# Side-chain changes at the interface of an antibody Fv and a bacterial toxin

The starting design is an antibody Fv that sits against a bacterial toxin, or possibly one domain of it, mainly through heavy CDR-H3, with light CDR-L2 alongside. All structures and effects on binding described here are computed, not measured.

Target sequence: MEFEWDPVKSAANYKKHGVSFTEALELFGDPERIEVVLSYQEERRFAVVGMVRGKHWTAIITYREGRTRIISVRRSHPKEERAYDENL

Starting design: VH: QVQLVQSGAEVKKPGASVKVSCKGSGYTFINYFIHWVRQAPGQRLEWIGEILEYDGEAKYNQKFKGRVTLTVDISASTAYMELSSLRSEDTAVYYCARSVVLRGGLSRLTIWGQGTLVTVSS VL: DVVMTQSPLSLPVTPGEPASISCRSSQSLVNSEGINGLNWYLQKPGQSPQLLIYGASKRFSGVPDRFSGSGSGTDFTLKISRVEAEDVGVYYCMQSYETPFTFGQGTKVEIK

Numbering is sequential along each chain, and binder residues are marked heavy or light. In CDR-H3, heavy Arg98, Arg103 and Arg108 form salt bridges with target Glu86, Glu35 and Glu32, respectively, while heavy Val100 lies against target Ile34 and Asn87. Heavy Ile30 and Tyr54 rest on a target strand at Val36 and Val37. Light Tyr54, Phe60 and Ser61 gather around target Leu88, at the end of the chain, and light Lys58 pairs with target Glu32. Each round alters the best design so far, called the parent.

(1) Heavy Arg103Leu + Arg108Thr removes the arginines paired with target Glu35 and Glu32, which also touch target Arg33 and Asn87, respectively. The variant is predicted to bind worse and cannot be placed reliably on the target. Lost charge pairing is a plausible cause, though the two changes cannot be separated.

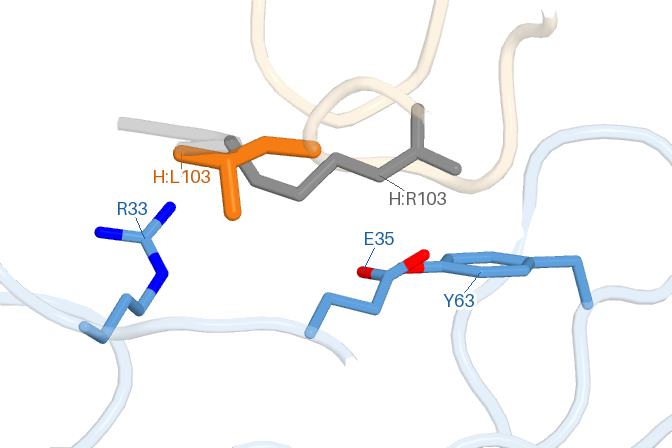
Heavy Arg103Leu is shown with the old side chain in gray, the new one in orange, and target Arg33, Glu35 and Tyr63 in blue. These views use one predicted model apiece and draw its polar contacts as dashes; a bond that most other predictions lack is treated as absent in the text.

(2) Heavy Gly104Tyr + Arg108Asn replaces a glycine that grazes target Pro31 and Arg33, along with the arginine that links target Glu32 and the Asn87 backbone. The pair is predicted to weaken binding. No dependable pose emerges, but asparagine, being short and neutral, is unlikely to reproduce that link.

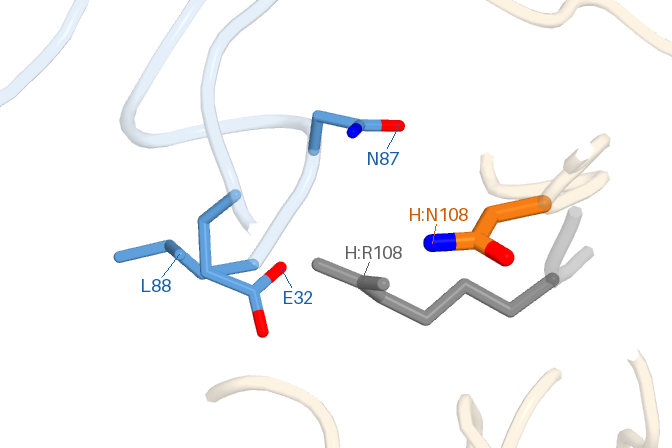
Heavy Arg108Asn appears with target Glu32, Asn87 and Leu88.

(3) Heavy Leu102Ile + Gly105Tyr alters a CDR-H3 leucine resting on target Glu32 and a glycine whose backbone hydrogen-bonds to that of target Pro31. This design is predicted to bind worse, and its placement is uncertain. Branching near the backbone or the loss of a flexible glycine may disturb the loop's shape.

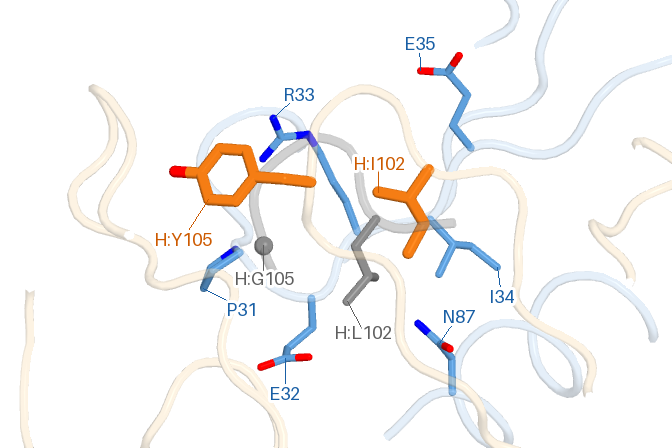
Heavy Leu102Ile + Gly105Tyr is drawn beside target Pro31 through Glu35 and Asn87.

(4) Heavy Arg103Lys + Arg108His again exchanges the partners of target Glu35 and Glu32. Binding is predicted to weaken, and the modelled complex is too uncertain to interpret. Lysine keeps a positive charge, but histidine is shorter and mostly neutral, and the hydrogen-bonding geometry of arginine may be missed at either site.

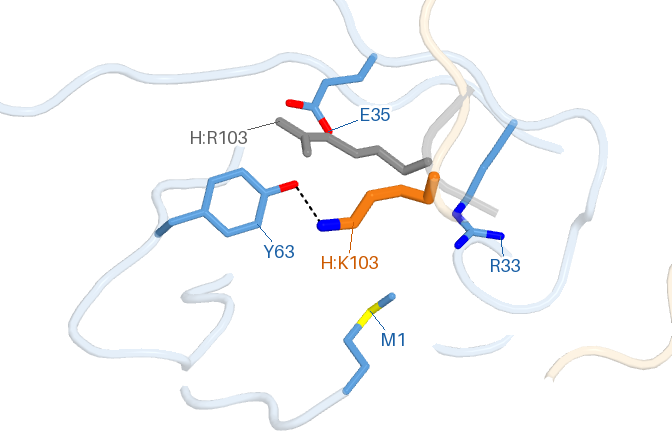
Heavy Arg103Lys is shown with target Met1, Arg33, Glu35 and Tyr63.

(5) Heavy Tyr32Phe removes the hydroxyl from a CDR-H1 ring in marginal contact with target Ala83 and Glu86. The variant is predicted to bind about as well as the parent, which is retained. The phenylalanine has no lasting contact. Elsewhere, heavy Leu102 moves from target Glu32 to Ile34, light Tyr54 meets target Glu32, and a salt bridge between light Glu33 and target Arg33 appears as that between heavy Arg103 and target Glu35 disappears. The hydroxyl seems dispensable in this pose.

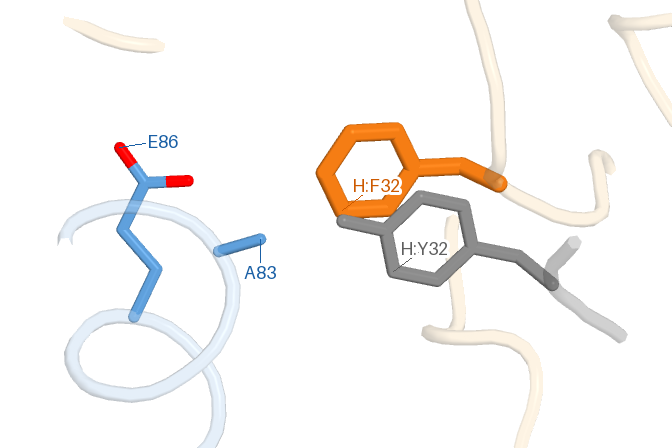
Heavy Tyr32Phe appears beside target Ala83 and Glu86.

(6) Heavy Thr28Glu + Thr110Glu introduces acids where threonines only brush target Lys79 and Asn87, respectively. These changes are predicted to weaken binding. There is no trustworthy pose to explain this, although a glutamate at heavy position 110 might be repelled by nearby target Glu86.

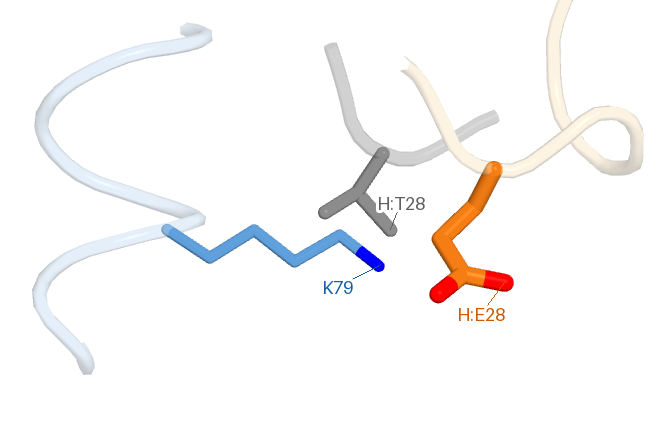
Heavy Thr28Glu is drawn with target Lys79.

(7) Heavy Tyr54Ile + Arg108His replaces the CDR-H2 ring on target Val37 and the arginine holding target Glu32 and Asn87. The result is predicted to bind worse, with no well-defined placement. Every variant lacking heavy Arg108 has so far fared poorly, which casts suspicion on that loss, but each has carried a second change.

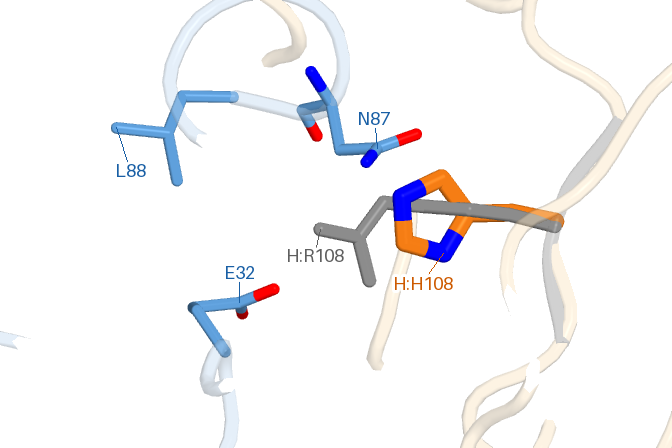
Heavy Arg108His is laid onto the parent's pose, with target Glu32, Asn87 and Leu88.

(8) Heavy Phe29Ser + light Phe60Arg replaces two phenylalanines, the first without a stable target contact and the second lying against target Asn87 and Leu88. The variant is predicted to bind better and becomes the parent. The pose shifts, with heavy Ser29 just reaching target Lys79 and light Arg60 resting on target Leu88. Heavy Thr110 now hydrogen-bonds to target Glu86, heavy Ile111 packs against that same residue, and light Tyr54 hydrogen-bonds to target Glu32. Heavy Tyr54 and Leu102 leave target Val37 and Glu32, and heavy Arg103 loses its salt bridge. The gain may come from a better fit around target Glu86, but neither change can be credited alone.

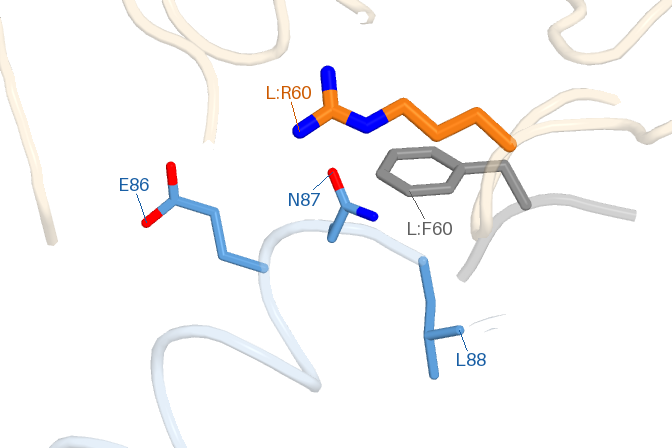
Light Phe60Arg is shown with target Glu86, Asn87 and Leu88.

(9) Heavy Arg108Ser shortens the side chain that still pairs with target Glu32 and both touches target Asn87 and hydrogen-bonds to its backbone. This single change is predicted to weaken binding greatly, and no reliable pose remains. The position's importance is now isolated, and the likely explanation is that serine has neither the charge nor the reach to join these two parts of the target.

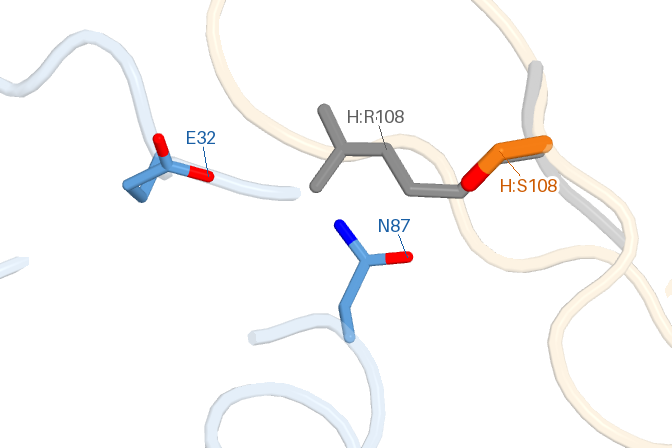
Heavy Arg108Ser is superimposed on the parent's pose beside target Glu32 and Asn87.

(10) Heavy Asp55Leu + light Ile35Arg changes a CDR-H2 aspartate at the edge of target Val37 and a CDR-L1 isoleucine that has no persistent contact in this parent. Together they are predicted to strengthen binding, and both are carried forward. Heavy Leu55 packs against target Val37 and light Arg35 against target Pro31, although heavy Arg108 loses its packing on target Asn87. Leucine probably suits a nonpolar valine better than a carboxylate does, and the long arginine may reach the proline more easily, but their shares are unknown.

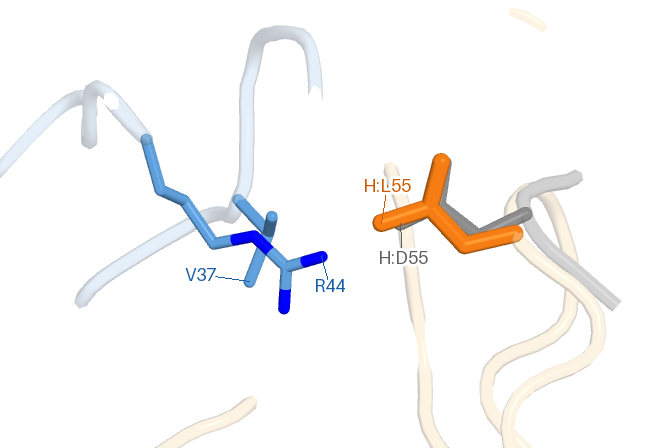
Heavy Asp55Leu appears with target Val37 and Arg44.

(11) Heavy Arg98Gln + light Tyr54Leu removes the charge paired with target Glu86 and a framework ring that packs against and hydrogen-bonds to target Glu32. The design is predicted to bind worse. The glutamine finds no regular partner, the leucine only skims target Glu32 and Asn87, and heavy Ile111 leaves target Glu86. New packing by heavy Thr110 and light Lys58 apparently cannot replace the polar bonds to the glutamates.

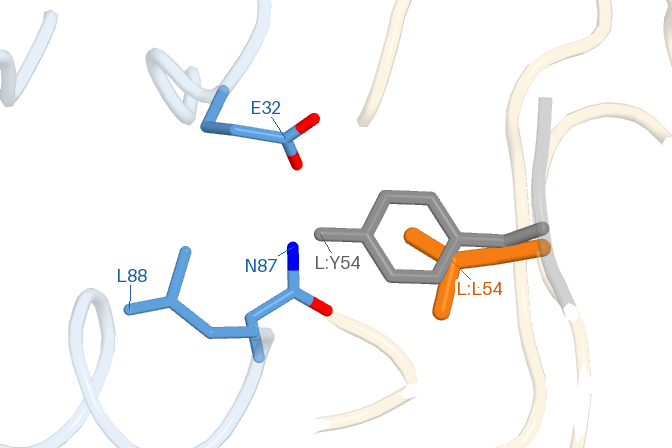
Light Tyr54Leu is drawn with target Glu32, Asn87 and Leu88.

(12) Heavy Arg108His + light Arg35Pro replaces the arginine bonded to target Glu32 and Asn87 and the one resting on target Pro31. Binding is predicted to weaken. The histidine makes only glancing contact with target Asn87, the proline holds no contact, and light Glu33 loses its salt bridge to target Arg33. Histidine again seems a poor stand-in for arginine, and proline may also distort CDR-L1.

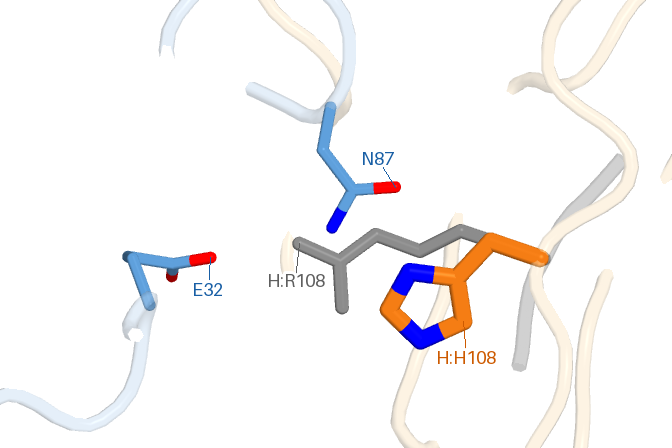
Heavy Arg108His is shown beside target Glu32 and Asn87.

(13) Heavy Val101Gly removes the side chain from a CDR-H3 residue whose backbone hydrogen-bonds to the backbone of target Glu35. The change is predicted to strengthen binding and is kept in the parent. The backbone bond persists, and heavy Arg108 gains a further hydrogen bond to target Asn87. The contact here needs no side chain, and glycine may let the loop settle more comfortably along the target strand.

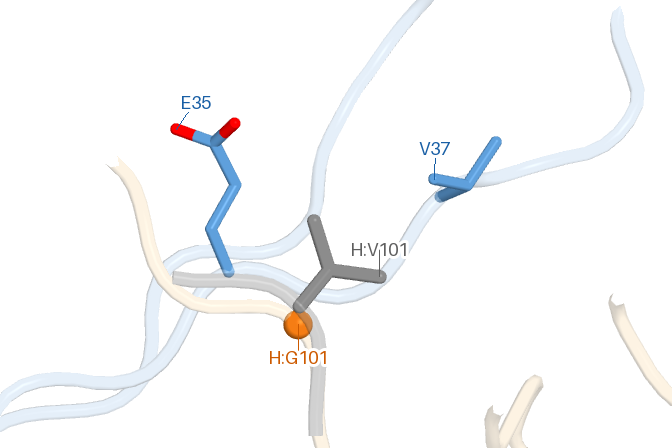
Heavy Val101Gly appears with target Glu35 and Val37.

(14) Heavy Ile30His + Glu57Gln alters an isoleucine packed against target Val36 and Glu80 and a glutamate paired with target Arg44. The variant is predicted to bind far worse. Neither new residue keeps a steady contact. Heavy Leu52 and Leu55 leave target Val37 and heavy Val100 leaves target Ala83, while heavy Asn31 and Tyr54 pick up packing on the strand. Losing the nonpolar contact, the salt bridge or both probably unsettles this side of the interface.

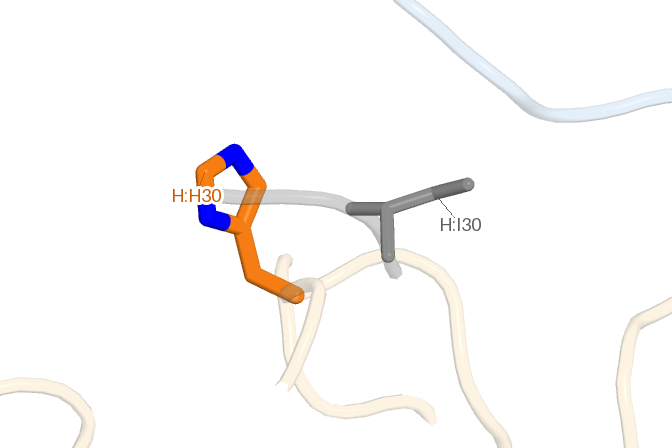
Heavy Ile30His is shown with the parent laid onto the new pose and no target residue near enough to draw.

(15) Light Arg60Leu replaces an arginine that, in the current parent, both lies against target Leu88 and hydrogen-bonds to the backbone of target Glu86. By itself it is predicted to weaken binding sharply. Leucine still meets target Leu88, but the hydrogen bond is gone, heavy Tyr32 and Val100 leave target Ala83, and light Ser61 stops packing on target Leu88. Nonpolar bulk, which the original phenylalanine also offered, thus seems less useful here than a long, positively charged hydrogen-bond donor.

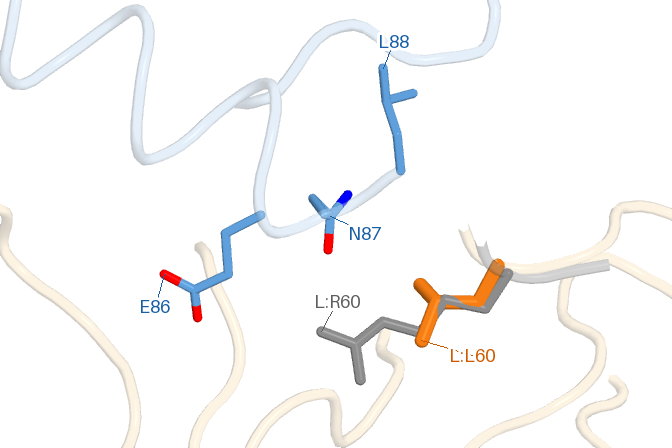
Light Arg60Leu is drawn with target Glu86, Asn87 and Leu88.

(16) Heavy Arg108Thr + light Lys58Asn exchanges the arginine bonded to target Glu32 and Asn87 and a lysine now only loosely touching target Glu32. This design is predicted to bind much worse. Neither replacement engages the target consistently. Heavy Arg103 leaves target Tyr63 to take over Glu32 and Asn87, while heavy Leu102 loses its packing on target Ile34 and heavy Thr110 its bond to target Glu86. The site appears to attract an arginine, but borrowing one from along the loop seems to cost other contacts.

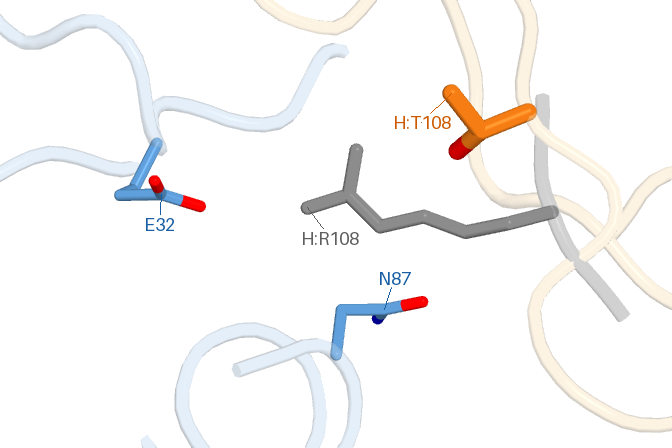
Heavy Arg108Thr appears beside target Glu32 and Asn87.

(17) Heavy Val100Ile + Arg103Val enlarges a valine nestled among target Ile34, Ala83 and Asn87 and shortens an arginine lying on target Glu35 and Tyr63. The combination is predicted to weaken binding. The isoleucine trades target Ala83 for Val36, and the new valine rests on target Arg33. Heavy Leu102 leaves target Ile34, and hydrogen bonds are lost from heavy Arg108 to target Asn87 and from light Arg35 to the target Pro31 backbone. Either change could be nudging the loop out of position.

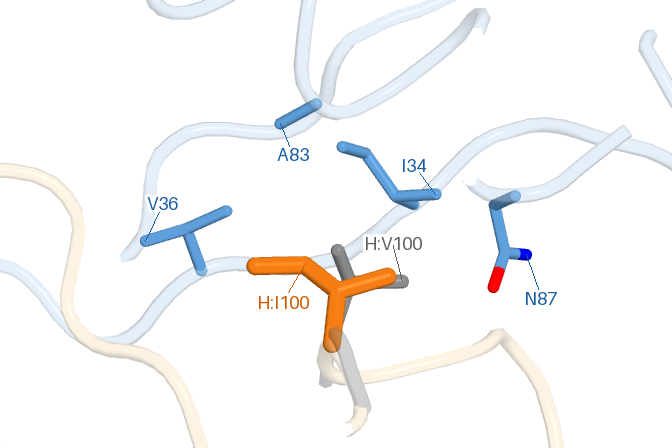
Heavy Val100Ile is shown among target Ile34, Val36, Ala83 and Asn87.

(18) Heavy Tyr32Met puts a flexible chain in place of the ring that now packs against target Ala83. The variant is predicted to bind worse. Methionine makes no lasting contact, heavy Val100 and Arg108 lose contacts with target Asn87, and heavy Arg103 moves from target Tyr63 toward the like charge of target Arg33. Heavy Asn31 and Leu55 gain packing on target Val36 and Tyr40, seemingly too little to compensate. Since phenylalanine was tolerated, albeit in an earlier parent, the ring probably matters more than its hydroxyl.

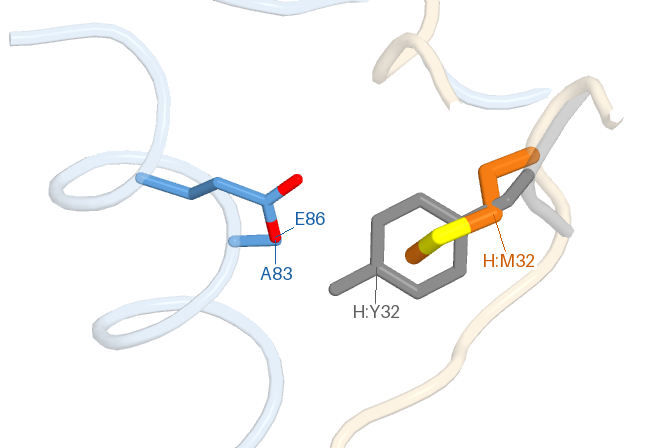
Heavy Tyr32Met is drawn with target Ala83 and Glu86.

The best design is that of round 13, which carries heavy Phe29Ser + Asp55Leu + Val101Gly and light Ile35Arg + Phe60Arg. It is predicted to bind far better than the starting design, and its interface is modelled with moderate confidence.

Final design: VH: QVQLVQSGAEVKKPGASVKVSCKGSGYTSINYFIHWVRQAPGQRLEWIGEILEYLGEAKYNQKFKGRVTLTVDISASTAYMELSSLRSEDTAVYYCARSVGLRGGLSRLTIWGQGTLVTVSS VL: DVVMTQSPLSLPVTPGEPASISCRSSQSLVNSEGRNGLNWYLQKPGQSPQLLIYGASKRRSGVPDRFSGSGSGTDFTLKISRVEAEDVGVYYCMQSYETPFTFGQGTKVEIK

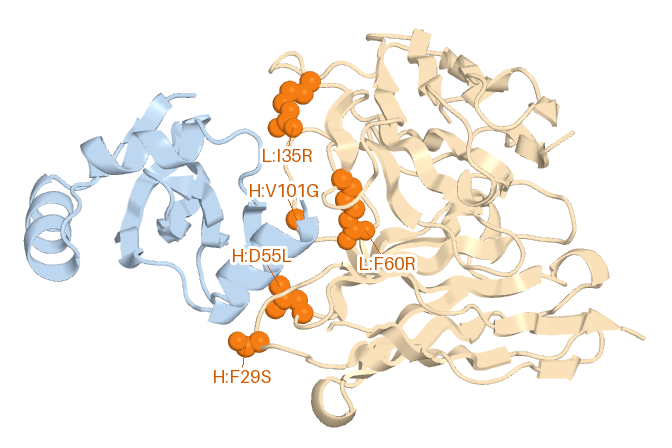
The whole final complex is shown with the target in pale blue, the binder in pale orange, and side chains that differ from the start as orange spheres.

Against this target, the predictions favor positive charges and hydrogen-bond donors around target Glu32, Glu86 and Asn87. The clearest cases are heavy Arg108, which links target Glu32 to Asn87, and light Arg60, which reaches the target Glu86 backbone while covering Leu88. Single changes also support glycine at heavy position 101 and an aromatic ring at heavy position 32. Paired changes give less certain support to heavy Arg98 and light Tyr54 at the glutamates, light Arg35 at target Pro31, heavy Arg103 at target Glu35 and Tyr63, and heavy Glu57 opposite target Arg44. The same holds for the aliphatic heavy Ile30, Leu55 and Val100 along the target strand from Ile34 to Val37. The predictions disfavor shorter or neutral replacements for the key arginines above all and, more tentatively, a polar residue at heavy position 30, acids at heavy positions 28 and 110, and bulky rings in place of heavy Gly104 or Gly105.